The target was a bacterial HigA family addiction module antidote protein.

Target sequence: MKKLKNVHPGEILKLDFMEPLNVSAYALAKAIHVDQTRIGQLIRGTRSVSADTALRLGKFFNVSAEFWLNIQNRFDLEEERLHKDEYDQIKPIVNT

Starting nanobody, numbered sequentially along the chain: DVQLVESGGGLVQPGGSLRLSCAASGRTFSLQQMGWFRQAPGKEREFIGAIKLDLGIWYYALSEKGRFTISRDNSKNTLYLQMNSLRPEDTAVYYCAAAETHSISESAYVYWGQGTLVTVSS

Modelled complex:
Amino acid sequence: MKKLKNVHPGEILKLDFMEPLNVSAYALAKAIHVDQTRIGQLIRGTRSVSADTALRLGKFFNVSAEFWLNIQNRFDLEEERLHKDEYDQIKPIVNT
Amino acid sequence: DVQLVESGGGLVQPGGSLRLSCAASGRTFSLQQMGWFRQAPGKEREFIGAIKLDLGIWYYALSEKGRFTISRDNSKNTLYLQMNSLRPEDTAVYYCAAAETHSISESAYVYWGQGTLVTVSS
């Protein structure tokens, strides 16, 4: 089986942005005007990136908010695909 | 190692379009990120956008108001920058760069092309 791990946007935030730029959860929360608990939950993968969070992270790190939302969407779809049998029961209305 | 060669720069009128190419060669399978930067005369180098190669996801600097699009050919050896609705302030040397790590820091980009000049003028 070739299924790779599903990457939560919080892991990208921690490993690709915060650690290389030496930004603590406290400093990030202060800089984007959110509670530190939100940052902790994002990093641990227990909170999704909302549009509000994506805009705040985008502004602070100077990247488009769509980057964060695209990672979140990919994560959500891959997590849901673990229920493959449930969705395979739905018959398409058009031929493929 | 990795060699990057930009091409496609030149003189273009305001409102015009230009596509830049970056040919990558050498140990390209070691790369984790590729992207575009630019430096206007007398200004600091500015990030435009990049791809995280393992994820296949692009990201752009906020200053890019949807006029620039980064893409890659099927061979994955050439990175493109499509620039539309060009303005005089887009005049700069455009650089292709690559990193072997996932860090978004500019210092992580250790491979750089020599750059290609884009001049936007009437």

Every effect on binding reported here came from a computed assessment of the interface rather than an experiment, and every structure was likewise a prediction.

The first mutant carried Leu55Asp in the nanobody's CDR2, where the leucine backbone was hydrogen-bonded to target Arg74. Predicted binding was greatly reduced, and the starting design remained the template, the best design so far. No reliable complex was obtained. Although an aspartate might be expected to pair with arginine, the position probably suited a nonpolar side chain better.

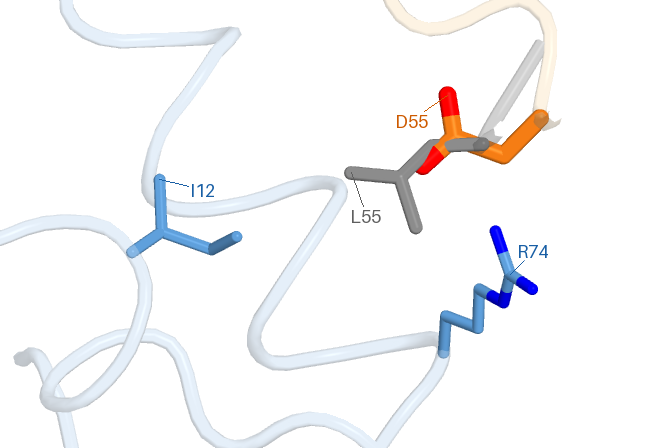
Leu55Asp overlaid on the template pose, with the old side chain in gray, the new one in orange, and target Ile12 and Arg74 in blue. Each close-up shows one of several predicted models, with close polar atoms joined by dashes; some don't hold up in repeat predictions, and the text doesn't count them.

His102Ser shortened a CDR3 residue that only grazed target Asp16. This mutant scored far below the template and could not be placed on the target with confidence. So slight a contact did not explain the loss, although the histidine may have helped to shape the loop.

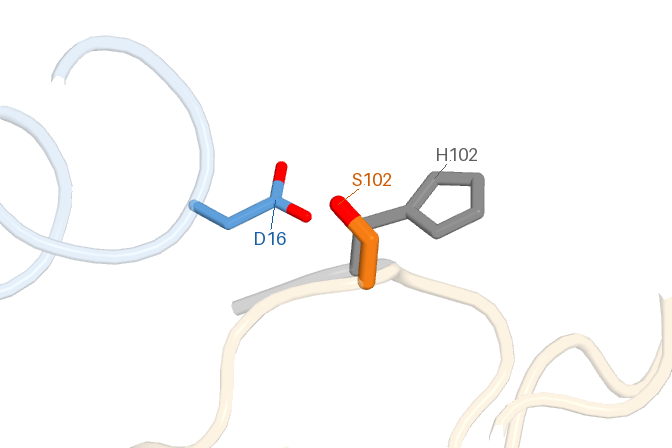
His102Ser overlaid on the template pose, beside target Asp16.

Further along CDR3, Ser105Leu replaced a serine that scarcely reached target Leu21. Predicted binding was improved, and the mutant became the template. The leucine lay against target Pro20 and Leu21, while binder Leu55 gained contact with target Val7 and binder Ile57 with target Asn70. The larger aliphatic side chain probably covered a hydrophobic stretch of helix that serine had left exposed.

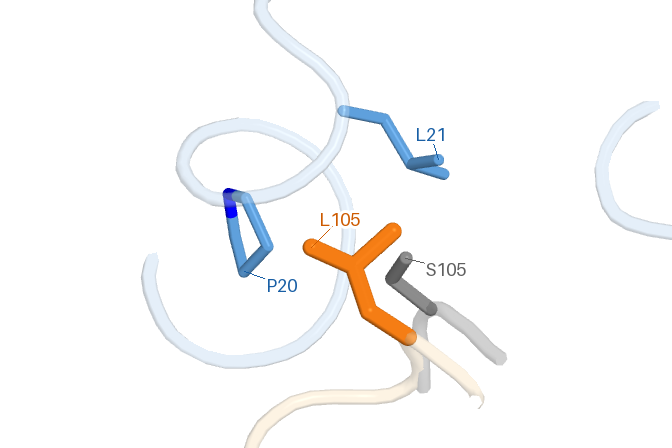
Ser105Leu with target Pro20 and Leu21.

Lys52Tyr and Gly56Glu were introduced together in CDR2. The lysine had formed a salt bridge with target Asp16 and rested on Phe67, whereas the glycine had only brushed target Arg74. The double mutant scored above the template, and both substitutions were carried forward. The tyrosine hydrogen-bonded to target Asp16 and contacted Ile12 and Phe67, but the glutamate found no lasting partner. Among other shifts, binder Ile104 reached target Phe61 and binder Tyr60 gained a backbone hydrogen bond to target Ser64, while binder Leu55 and Ser103 drew away from target Val7 and Pro20, respectively. Tyrosine plausibly suited this mixed surface by offering a ring to the nonpolar residues and a hydroxyl to the carboxylate, although its effect was not separated from that of Gly56Glu.

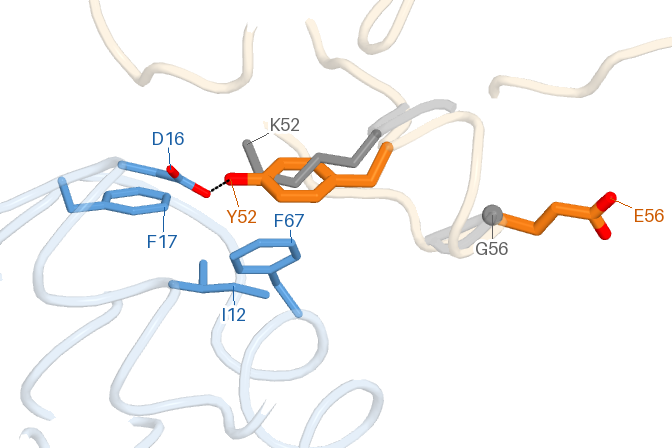
Lys52Tyr and Gly56Glu with target Ile12, Asp16, Phe17 and Phe67.

Ile104Leu altered a CDR3 residue that shared a backbone-to-backbone hydrogen bond with target Asp16 and sat among target Phe17, Leu21 and Phe61. The substitution sharply reduced predicted binding. Leucine still met both phenylalanines but lost the hydrogen bond and the Leu21 contact, and binder Ile57 parted from target Asn70. Because the two isomers are similarly hydrophobic, shape was the likely cause: moving the branch point may have pushed the backbone out of register.

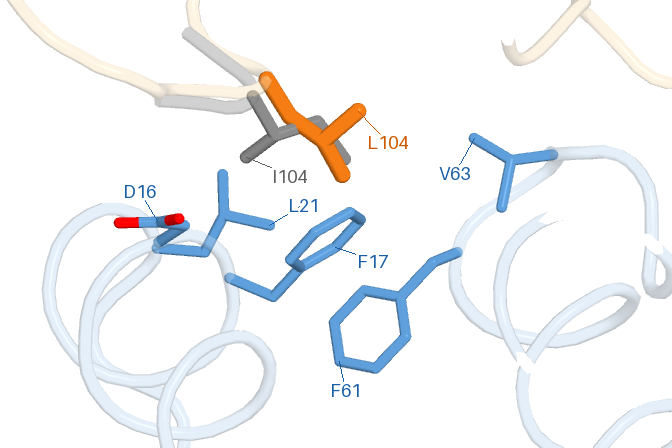
Ile104Leu with target Asp16, Phe17, Leu21, Phe61 and Val63.

In the next mutant, His102Tyr enlarged a ring that by then rested against target Asp16. The result scored well below the template, with no dependable binding mode. Since neither a small polar residue nor a larger aromatic one could replace it, the histidine's particular size or hydrogen-bonding pattern probably mattered.

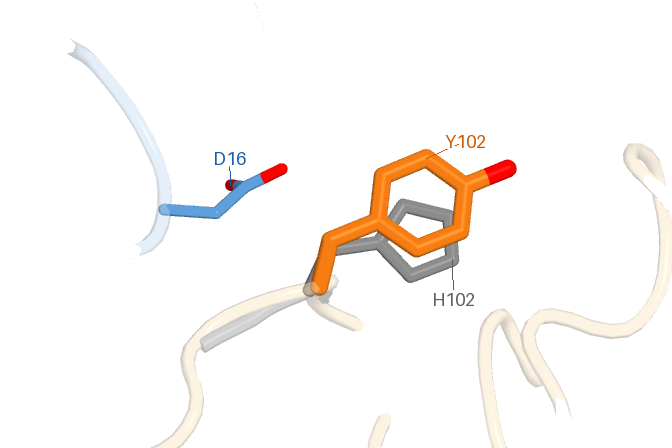
His102Tyr beside target Asp16.

Ile57Lys placed a positive charge in CDR2, where isoleucine had contacted Phe67, Asn70, Ile71 and Arg74 along a target helix. Predicted binding was strongly reduced, and the modelled complex was too uncertain to interpret. Partly burying a charge against phenylalanine and isoleucine, close to a like-charged arginine, was probably unfavorable.

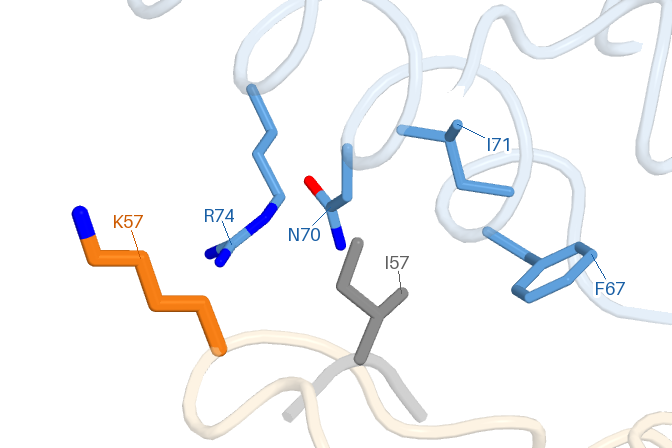
Ile57Lys overlaid on the template pose, with target Phe67, Asn70, Ile71 and Arg74.

With Ile104Thr, a smaller, hydroxyl-bearing residue replaced the isoleucine that bonded to the target Asp16 backbone and touched Phe17, Leu21 and Phe61. The mutant scored far below the template. Threonine preserved the backbone pairing and made a further hydrogen bond to the Asp16 backbone, but of the hydrophobic partners it kept only Phe17. Binder Leu105 also lost target Leu21, and binder Tyr60 lost a hydrogen bond to target Ser64. The added bond apparently could not pay for placing a polar group in a hydrophobic site.

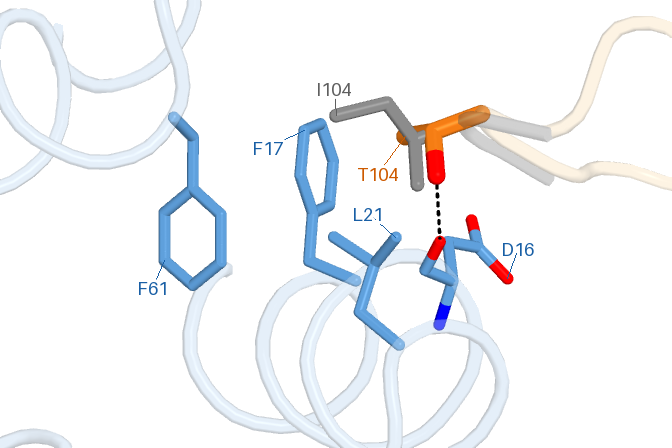
Ile104Thr with target Asp16, Phe17, Leu21 and Phe61.

Ile104Asn and Leu105Gly changed neighboring CDR3 residues, the first of which had engaged target Asp16, Phe17, Leu21 and Phe61, and the second Pro20 and Leu21. Together they greatly reduced predicted binding. No credible pose emerged, presumably because the loop had lost much of its nonpolar surface, although this mutant could not show the share of each substitution.

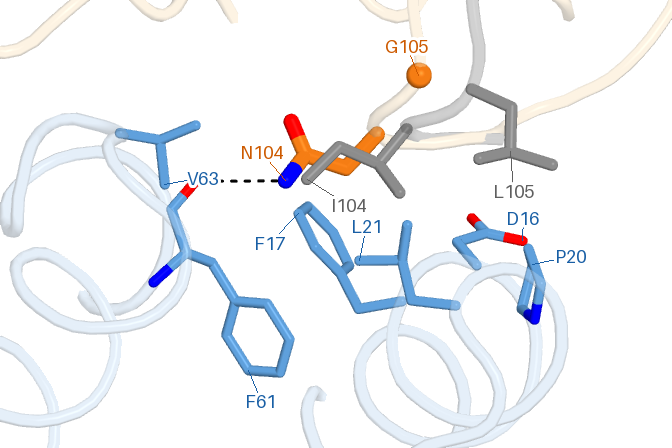
Ile104Asn and Leu105Gly with target Asp16, Phe17, Pro20, Leu21, Phe61 and Val63.

Leu55Asn put a neutral amide in place of the leucine that lay against target Arg74. It scored far below the template and left the nanobody's placement uncertain. As aspartate had behaved similarly, the loss of hydrophobic character was a likelier explanation than negative charge alone.

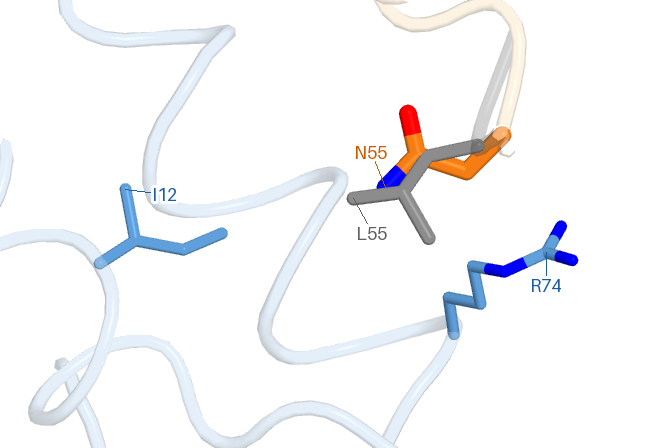
Leu55Asn overlaid on the template pose, with target Ile12 and Arg74.

Ile104Asn was then made alone, removing the isoleucine that contacted target Asp16, Phe17, Leu21 and Phe61 while leaving binder Leu105 intact. Predicted binding was severely reduced, and no convincing complex was modelled. The asparagine was therefore sufficient for a large loss, probably because its amide was poorly accommodated among nonpolar side chains.

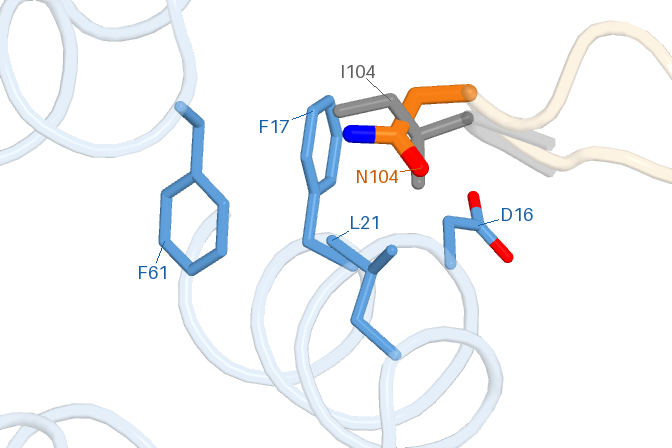
Ile104Asn with target Asp16, Phe17, Leu21 and Phe61.

Trp58Pro exchanged a bulky CDR2 residue that made only glancing contact with target Phe67. Predicted binding was improved, and this mutant took over as the template. Proline was just as marginal at the interface, but its binder neighbors gained packing contacts, Tyr59 with target Phe17 and Tyr60 with target Ser64. The benefit thus appeared indirect: restricting the backbone or removing the large indole may have let the adjoining residues settle closer.

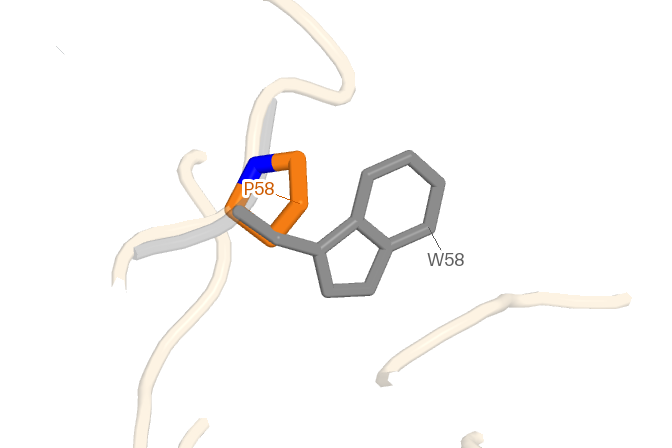
Trp58Pro, with no target residue near enough to be drawn.

Tyr52Ile removed the phenol group that contacted target Ile12 and Phe67 and hydrogen-bonded to Asp16. The mutant scored well below the template. Isoleucine retained only Phe67, and binder Ile104 lost target Phe61. Binder Leu55 picked up contacts with target Ile12 and Ile71 and a backbone hydrogen bond to Arg74, but these did not compensate. Position 52 seemed to need reach and a polar tip for Asp16, both of which tyrosine and the original lysine had offered.

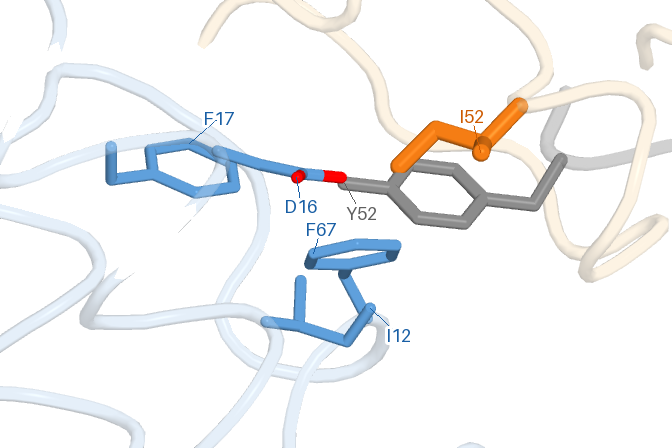
Tyr52Ile with target Ile12, Asp16, Phe17 and Phe67.

Another mutant combined Ile104Asn with Leu105Ile. In the template, the isoleucine paired with the target Asp16 backbone and contacted Phe17, Leu21 and Phe61, while the leucine by then rested only on Pro20. Predicted binding was greatly reduced. The asparagine traded all of that position's contacts for a hydrogen bond to the target Phe61 backbone, and binder Ile105 lay on target Leu21. Binder Ile57, Tyr59 and Tyr60 lost packing as well. Given its effect alone, the asparagine was the likely main cause, and an aliphatic neighbor did not rescue it.

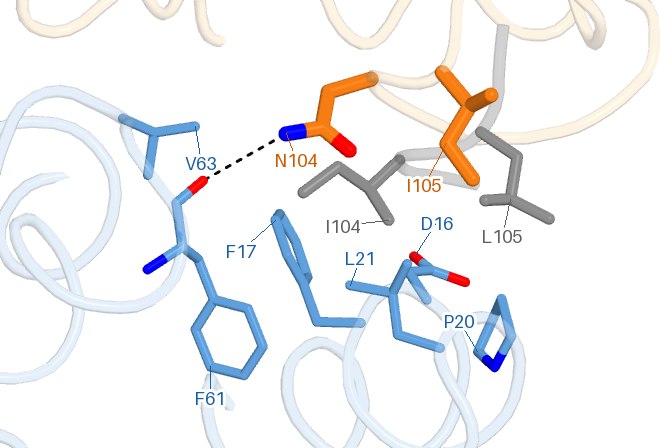
Ile104Asn and Leu105Ile with target Asp16, Phe17, Pro20, Leu21, Phe61 and Val63.

Tyr52Thr and Leu105Val shortened one side chain that engaged target Ile12, Asp16 and Phe67 and another that covered target Pro20. The pair scored far below the template and yielded no trustworthy structure. Threonine was probably too short to span the tyrosine's partners, consistent with Tyr52Ile, but the valine may also have contributed.

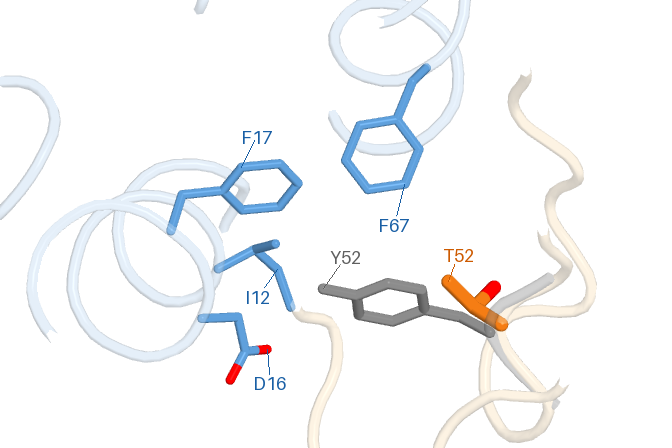
Tyr52Thr with target Ile12, Asp16, Phe17 and Phe67.

Ile104Ala left only a methyl group on the residue that paired with target Asp16 and filled the space among Phe17, Leu21 and Phe61. Predicted binding was reduced, though less drastically than with the other replacements at this position. Alanine kept the backbone hydrogen bond and the Phe17 and Leu21 contacts but did not reach Phe61, and binder Ile57 lost target Arg74. Underfilling the site appeared less costly than introducing polarity or a differently branched side chain.

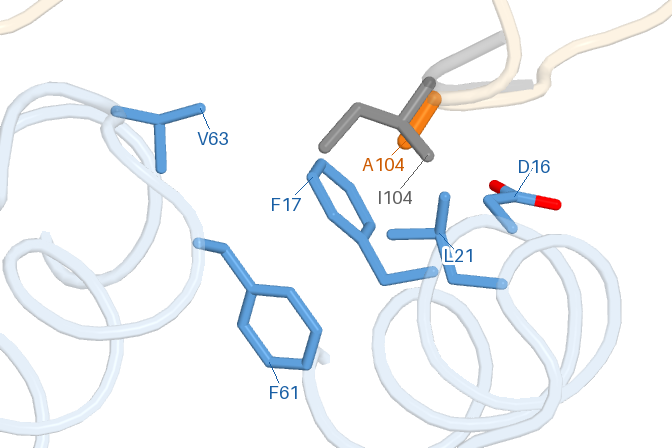
Ile104Ala with target Asp16, Phe17, Leu21, Phe61 and Val63.

Tyr52Leu was paired with Ile57Ser, altering the CDR2 residues that met target Ile12, Asp16 and Phe67 and target Phe67, Asn70, Ile71 and Arg74, respectively. This combination scored far below the template. The leucine contacted target Phe67 and Ile71 but offered Asp16 no hydrogen bond, and the serine merely skimmed Asn70. Although binder Leu55 gained target Ile71, binder Tyr59 and Tyr60 lost packing, and binder Ile104 lost its backbone bond to target Asp16. The disturbance thus seemed to spread from CDR2 to CDR3, although it could not be assigned to either substitution alone.

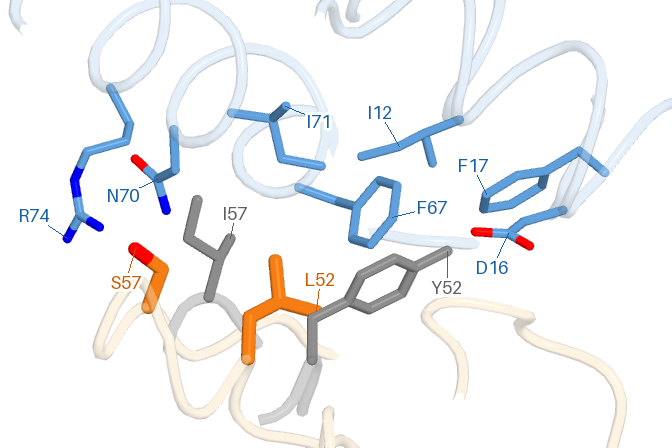
Tyr52Leu and Ile57Ser with target Ile12, Asp16, Phe17, Phe67, Asn70, Ile71 and Arg74.

Tyr59Trp and Ser103Lys enlarged a CDR2 tyrosine seated against target Phe17, Val63 and Phe67 and a CDR3 serine at the fringe of target Asp16 and Pro20. Predicted binding was sharply reduced, and the orientation of the nanobody could not be established. The indole may have crowded a site that fitted tyrosine, or the lysine may have disturbed CDR3, but no contacts were available to distinguish these possibilities.

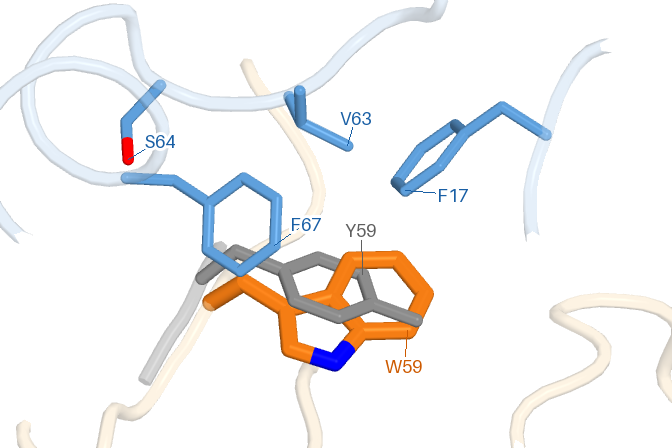
Tyr59Trp with target Phe17, Val63, Ser64 and Phe67.

The best design of the series carried Lys52Tyr, Gly56Glu, Trp58Pro and Ser105Leu. It scored far above the starting nanobody, and its interface was predicted with confidence.

Final sequence: DVQLVESGGGLVQPGGSLRLSCAASGRTFSLQQMGWFRQAPGKEREFIGAIYLDLEIPYYALSEKGRFTISRDNSKNTLYLQMNSLRPEDTAVYYCAAAETHSILESAYVYWGQGTLVTVSS

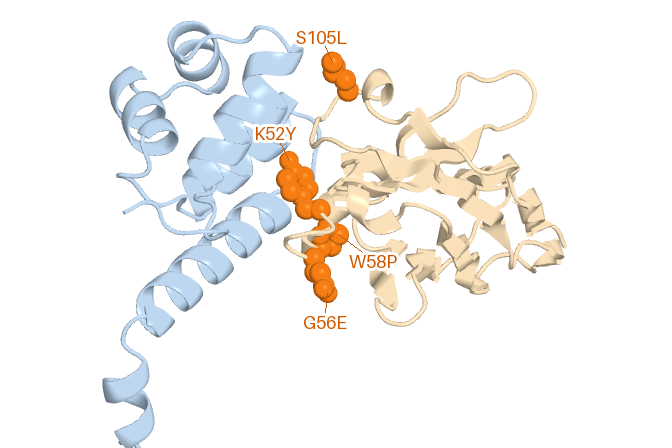
The final complex, with the target in pale blue, the nanobody in pale orange and the side chains that differ from the start as orange spheres.

Overall, the predictions favored a binder that covered the target's hydrophobic surface around Phe17, Leu21, Phe61 and Phe67 while hydrogen-bonding to Asp16 and Ser64. In the nanobody's CDR3, they favored isoleucine at 104, nonpolar and shaped to allow backbone pairing with target Asp16, together with histidine at 102 and leucine at 105 over target Pro20. In CDR2, they favored tyrosine at 52 to combine ring packing with a bond to target Asp16, and aliphatic residues at 55 and 57 against the target helix bearing Phe67 and Arg74. Binder Tyr59 supplied further aromatic packing, apparently aided by proline at 58, whereas Glu56 had no evident role at the interface. Framework Tyr60 and Leu62, which were never varied, engaged target Ser64 and target Lys59, Asn62 and Val63, respectively. The predictions disfavored polar or charged residues at binder positions 55, 57 and 104, shorter side chains at 52, either replacement tried for His102, and even the seemingly conservative exchange of Ile104 for leucine.